Researcher: The target is a DUF3168 domain-containing protein from Maritalea: MADFALNLQTELVELLRNDAALTALIGSNKVFDAPRRGQRPPFIIIKSHDFSPRDAIATSLYDHEVELEFWHARGARELGFQVAERVVDLFLAYPFGVNFRAVRQNHRHTKTSIEQRTGWAKTLIGLRMTIEPLS

The starting binder is a nanobody, numbered sequentially like the target: QVQLQESGGGLVQAGGSLRLSCAASGRTSSLAGMAWFRQTPGKEREFVAAITWDNGETLYADSVKGRLTISRGNAKNTVSLQMNVLKPDDTAVYYCAAQVKDGDYVENYWGQGTQVTVSS

Structure prediction before any mutation:
Amino acid sequence: MADFALNLQTELVELLRNDAALTALIGSNKVFDAPRRGQRPPFIIIKSHDFSPRDAIATSLYDHEVELEFWHARGARELGFQVAERVVDLFLAYPFGVNFRAVRQNHRHTKTSIEQRTGWAKTLIGLRMTIEPLS
Amino acid sequence: QVQLQESGGGLVQAGGSLRLSCAASGRTSSLAGMAWFRQTPGKEREFVAAITWDNGETLYADSVKGRLTISRGNAKNTVSLQMNVLKPDDTAVYYCAAQVKDGDYVENYWGQGTQVTVSS
Repeated sequence: MADFALNLQTELVELLRNDAALTALIGSNKVFDAPRRGQRPPFIIIKSHDFSPRDAIATSLYDHEVELEFWHARGARELGFQVAERVVDLFLAYPFGVNFRAVRQNHRHTKTSIEQRTGWAKTLIGLRMTIEPLS
Repeated sequence: QVQLQESGGGLVQAGGSLRLSCAASGRTSSLAGMAWFRQTPGKEREFVAAITWDNGETLYADSVKGRLTISRGNAKNTVSLQMNVLKPDDTAVYYCAAQVKDGDYVENYWGQGTQVTVSS
């Protein structure tokens, strides 16, 4: 049974890259599907993507948990909150499902921390979606 | 539970127009938005357009900008897709989708689709 993890990542990255409000906040081409070496903040990456079957009995439903990570300047706390809010608003309002049926989605958490070795701030955005195959 | 019913599909000549409609019924008190997708036989389903319910913001696929317009319909919980200057490449089954808030979740519902055929 296909889990559609790559399809979700593709739709999510394109959604964020194409949003004018996000582009105004962090610049063009600042959203990536994987950690990037040498990339200077600000940028957003998919930090992790976990998925598992929702039910052990005859189900095609998969629960996906995607953790986005927004790297930004330590003194840009407001930017961190603004970006996280826009990302969540887009995720909750966008009708995902080019290659799958998005059953439901929600925002799990937003967490902010400072990376001690570099001094950059990180804002973690936890997102969840339940997915099934198209019929 | 939400049910969606599409209507307005049909056969039209290239350059012509069609207006699709989709009505949501059932538990619609927390409707958050509605959208259209389409699928051509042998191709992947693609996003067409979406509209949010609270502020009416719209989103369009690049392939349809300037030709297709999504709007709220006159009837309650209805969305329309005005399709102008239709091309043969617009031939597809058009699916309606609706988003409903349920606690901390946004739940998605899908219609059965309506056929649009554009002849050359």

How does it sit?

Modeller: Its CDR3 pairs backbones with the target strand at V103 and Q105, while binder A35, F37, F47 and A50 surround target loop residue P95. All structures and binding changes here are computed, not measured.

Researcher: In CDR3, N108 hydrogen-bonds to target A102, V103 and Q105. Could N108Q cost some grip?

Modeller: Yes, the predicted grip loosens sharply, and no reliable pose emerges. Those bonds may depend on the shorter amide's geometry.

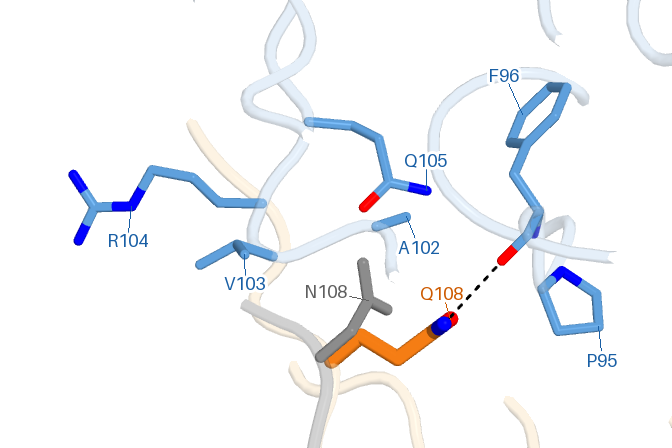
N108Q near target A102, V103 and Q105, with the old side chain gray, the new orange and the target blue. Dashes in these pictures mark polar contacts in a single prediction; the description keeps to bonds found in a majority of the models.

Researcher: In CDR2, E57 grazes target R86. Does E57R reduce affinity?

Modeller: Yes, predicted affinity drops steeply. The binder has no convincing placement, perhaps because the two arginines repel.

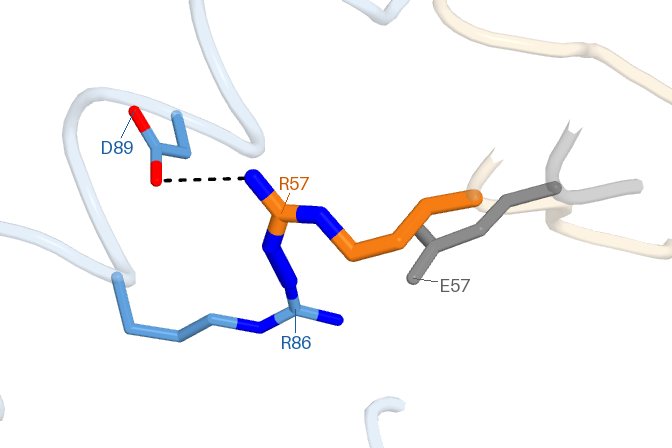
E57R near target R86 and D89.

Researcher: In CDR2, L59 touches target Y94. In CDR3, D104 skims target Q105 through H107, and Y105 lies against target R104 and N106. Is L59K+D104R+Y105R a gain, loss or wash?

Modeller: A large predicted loss, without a dependable pose. Positive charge near target R104 may contribute, but no mutation is isolated.

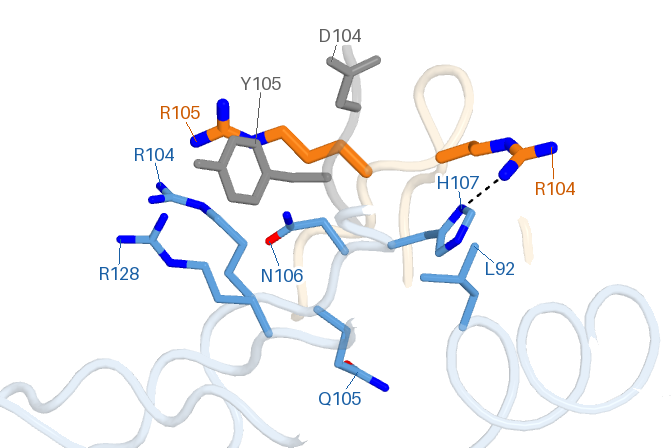
Y105R and D104R near target R104, N106 and R128.

Researcher: What happens to affinity with Y105W, enlarging the ring against target R104 and N106?

Modeller: Predicted affinity rises, making this the reference, our running best. Tryptophan keeps both contacts and adds target Q105 and R128. Its broader face probably covers the strands better, although binder E107 loses its salt bridge to target R104.

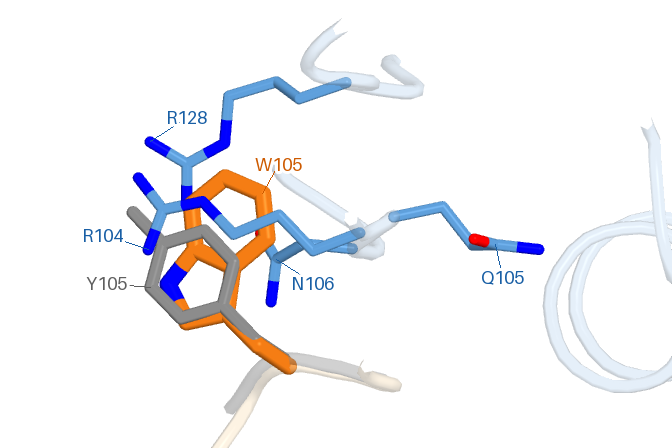
Y105W near target R104, Q105, N106 and R128.

Researcher: How does L59E, replacing the leucine against target Y94, compare with the reference?

Modeller: It matches closely in predicted affinity and is not kept. Glutamate finds no steady partner, and binder E57 loses a salt bridge to target R86. The leucine's packing apparently matters little.

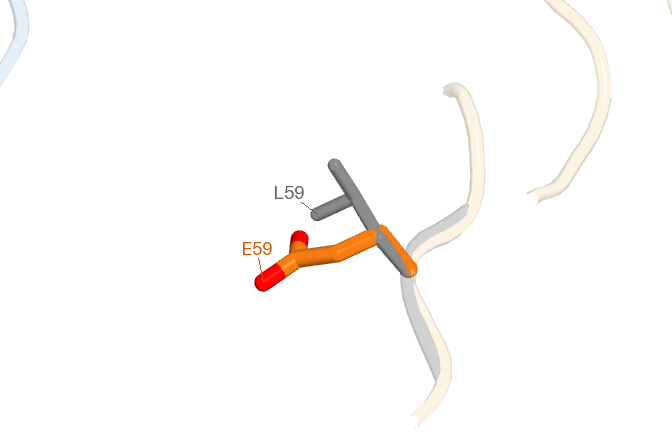
L59E, with the old binder laid onto the new pose.

Researcher: In CDR2, A50 touches target P95, while binder D104 makes a backbone hydrogen bond to target N106. Could A50V+D104G cost some grip?

Modeller: No, the predicted grip tightens greatly, and both join the reference. Valine only brushes target A93 and P95, and glycine keeps the bond, so contacts don't explain the gain. Glycine may ease the loop's turn, but neither mutation earns sole credit.

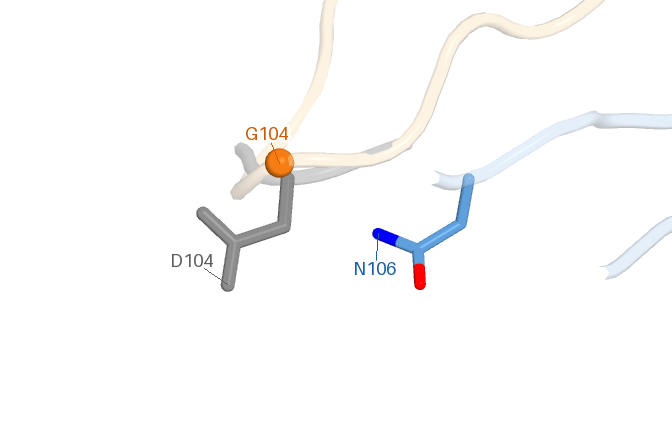
D104G near target N106.

Researcher: Binder L59 now grazes target L15. In CDR3, A97 touches target P95, and V106 touches target L92 and pairs backbones with target Q105. Does L59R+A97G+V106R reduce affinity?

Modeller: No, predicted affinity increases, and all three join the reference. Binder R59 rests against target L15 and Y94 and forms a salt bridge with target D19, despite nearby target R86. Binder G97 loses contact, R106 keeps valine's contacts, and E107 regains its bridge. The charge pairs plausibly help.

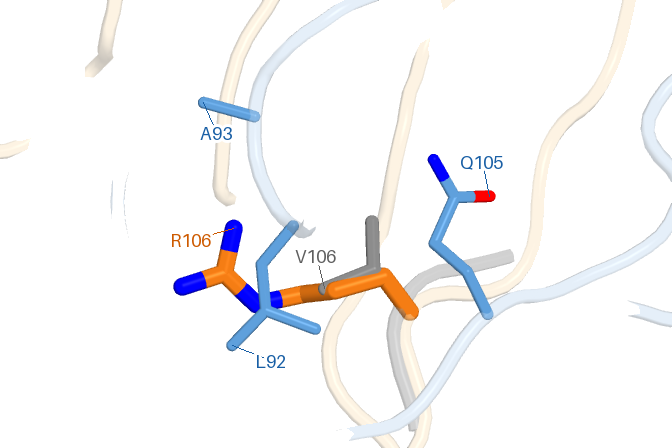
V106R near target L92, A93 and Q105.

Researcher: Binder W105 covers target R104 through N106 and R128, and binder E107 pairs with target R104. Quick check on W105K+E107V: gain, loss or wash?

Modeller: A heavy predicted loss, with no trustworthy pose. Losing both ring and acid while placing lysine beside target arginines is a likely cause.

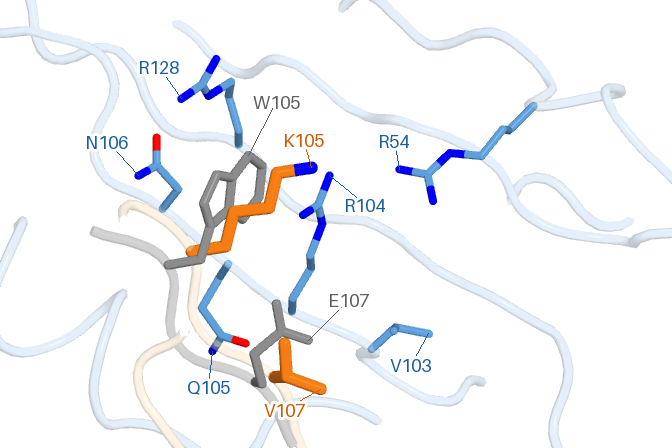
W105K+E107V laid onto the earlier design's pose, near target R104 and R128.

Researcher: Binder E57 pairs with target R86, CDR3's Q99 hydrogen-bonds to target L92's backbone, and binder N108 bonds to the strand. What happens with E57D+Q99F+N108W?

Modeller: Predicted affinity falls. Aspartate loses contact, and phenylalanine touches target A93 without the bond. Tryptophan spreads over target A93 through P95, keeping bonds to target V103 and Q105 but not A102. Extra packing apparently cannot replace the polar contacts.

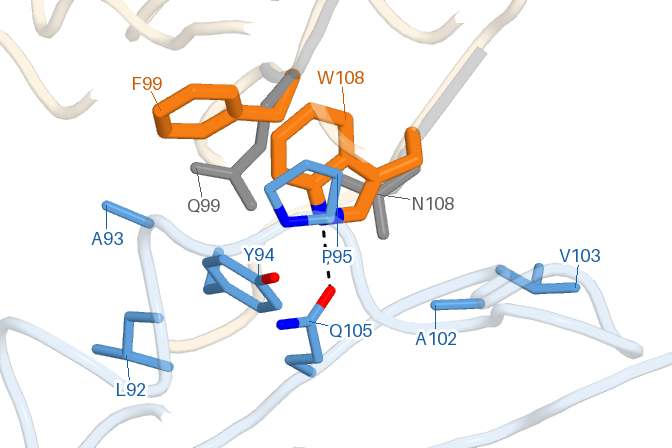
N108W and Q99F near target A93, P95 and V103.

Researcher: How does Q99L+W105Y compare with the reference? It replaces the amide bonded to target L92 and the ring reaching target R128.

Modeller: It is predicted to fall far short. Leucine touches target A93 but cannot make the bond, and tyrosine loses target Q105 and R128. Undoing the earlier tryptophan gain probably explains part of it.

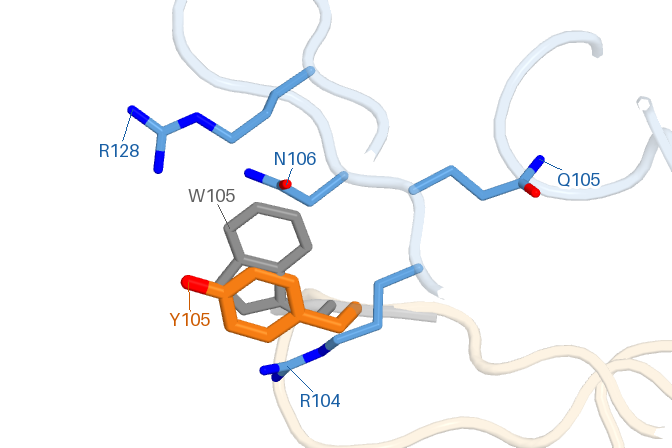
W105Y near target R104, Q105, N106 and R128.

Researcher: Binder R59 pairs with target D19, binder R106 touches target L92, and binder N108 bonds to the strand. Could R59Y+R106K+N108Y cost some grip?

Modeller: Yes, the modelled grip loosens severely, leaving no reliable pose. Losing the salt bridge and the amide could both matter.

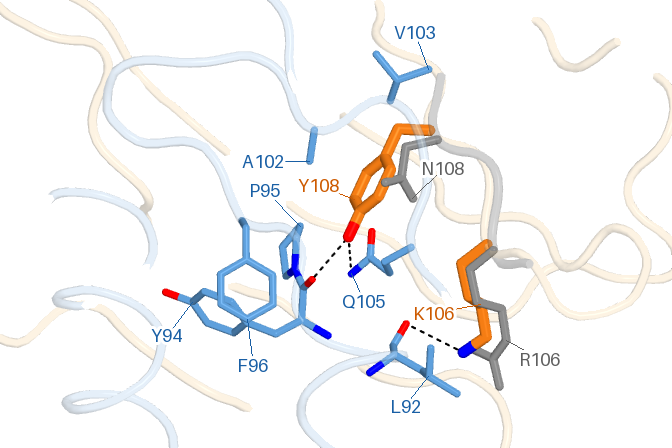
N108Y and R106K near target L92, V103 and Q105.

Researcher: Binder G104 has a backbone bond to target N106. Does G104S reduce affinity?

Modeller: Yes, computed affinity decreases. Serine keeps that bond and adds another to the same residue, so contacts don't explain it. The loop may favor glycine's backbone freedom.

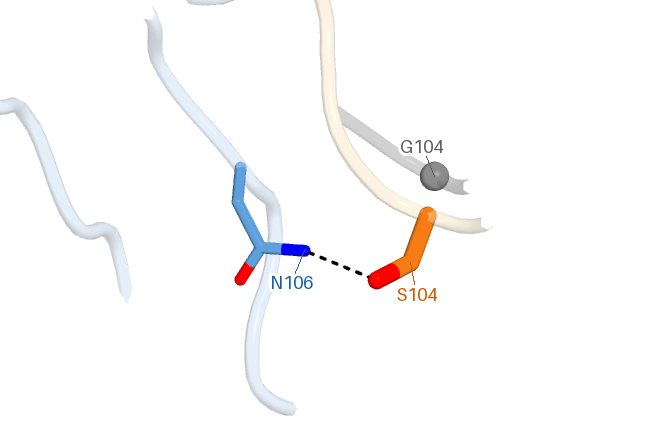
G104S near target N106.

Researcher: Binder R106 touches target L92 and pairs backbones with target Q105. Is R106V a gain, loss or wash?

Modeller: A large predicted loss, without a convincing pose. Valine made those same contacts in earlier designs, so arginine's value may depend on the mutations that arrived with it.

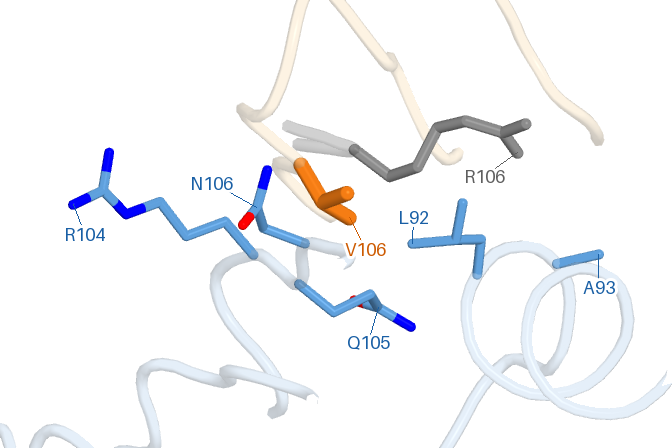
R106V laid onto the earlier design's pose, near target L92 and Q105.

Researcher: In CDR1, A35 touches target P95. What happens to affinity with A35V?

Modeller: Predicted affinity falls. Valine still touches the proline, but binder F47 loses target Y94 and binder R59 loses its bridge to target D19. The extra bulk may shift the binder's seating.

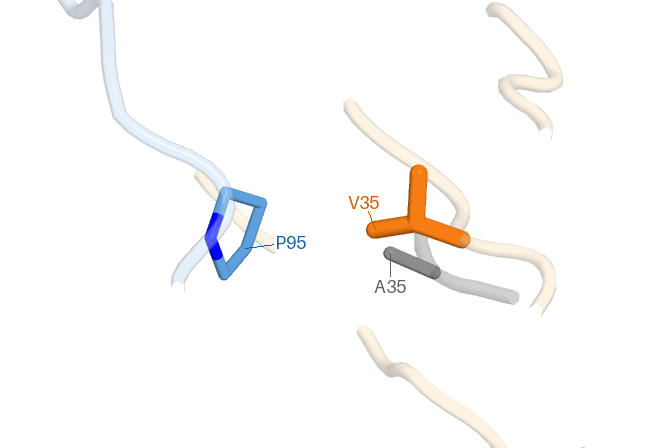
A35V near target P95.

Researcher: In CDR2, T52 grazes target A93, while binder G104 bonds to target N106 and binder W105 covers the strands. How does T52V+G104E+W105D compare with the reference?

Modeller: It falls short in predicted affinity. Valine remains marginal, and glutamate loses the backbone bond. Aspartate gains a salt bridge to target R104 but gives up target Q105 and R128. Charge pairing apparently cannot offset those losses.

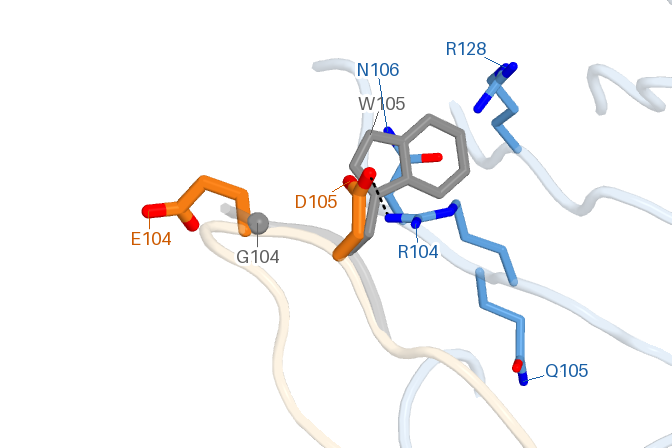
W105D and G104E near target R104, N106 and R128.

Researcher: Could T52D+E57M+G104V cost some grip? The old residues respectively skim target A93, pair with target R86 and bond to target N106.

Modeller: Yes, the predicted grip loosens greatly. Aspartate and methionine find no steady partners, and valine merely brushes target Q105 and N106. The lost salt bridge and backbone bond may both contribute.

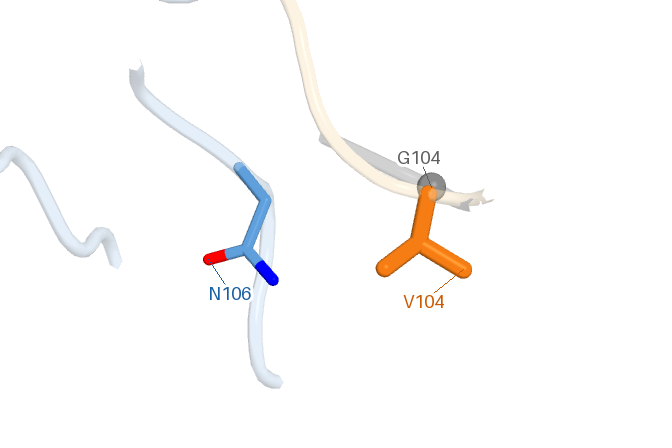
G104V near target N106.

Researcher: Binder E107 lies against target R104 in a salt bridge. Does E107Q reduce affinity?

Modeller: Yes, predicted affinity decreases sharply. Glutamine still touches that arginine and adds a bond to target V103's backbone, but the bridge is gone. Since the shape hardly changes, charge is probably what matters.

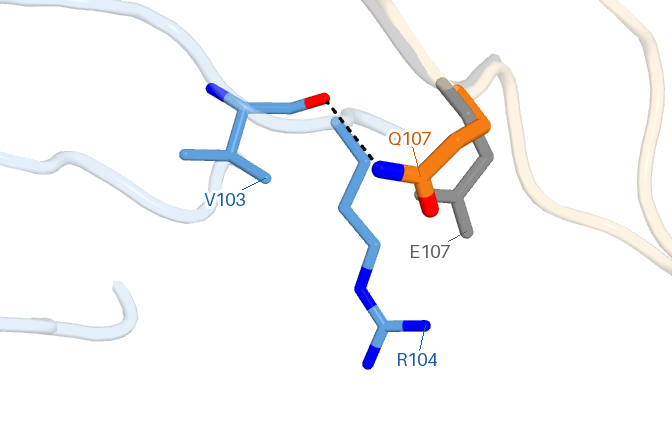
E107Q near target V103 and R104.

Researcher: Which design is best overall?

Modeller: The one carrying A50V+L59R+A97G+D104G+Y105W+V106R, predicted to bind far better than the start: QVQLQESGGGLVQAGGSLRLSCAASGRTSSLAGMAWFRQTPGKEREFVAVITWDNGETRYADSVKGRLTISRGNAKNTVSLQMNVLKPDDTAVYYCGAQVKDGGWRENYWGQGTQVTVSS

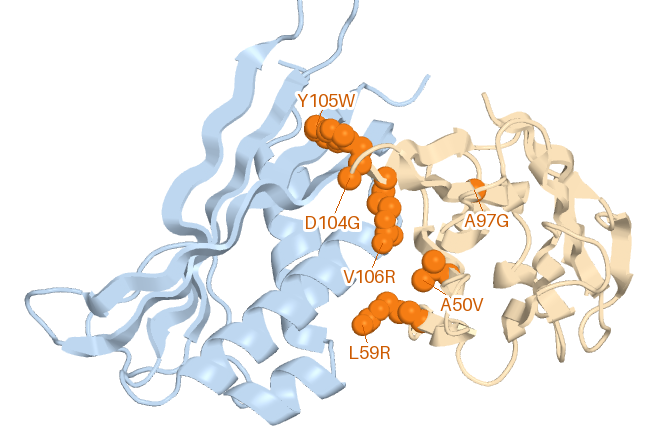
The final complex, target pale blue and binder pale orange, with side chains that differ from the start as orange spheres.

Researcher: What does this target want from a binder?

Modeller: The predictions favor a CDR3 paired along the target strand, with flexible G104, broad aromatic W105, R106 in this background, acidic E107 facing target R104, and the short amide of binder N108. Single mutations support each.

Around target P95, they favor small binder A35, beside the unvaried framework aromatics F37 and F47. Less directly, they support binder E57 facing target R86, binder R59 reaching target D19, and binder Q99 bonding to the target helix's backbone. Binder V50, R59 and G97 arrive only in combinations, so their individual worth is uncertain.

They argue against positive charge at binder positions 57 and probably 105, added bulk at 35 or 104, neutralizing 107, and trading hydrogen bonds for more hydrophobic contact.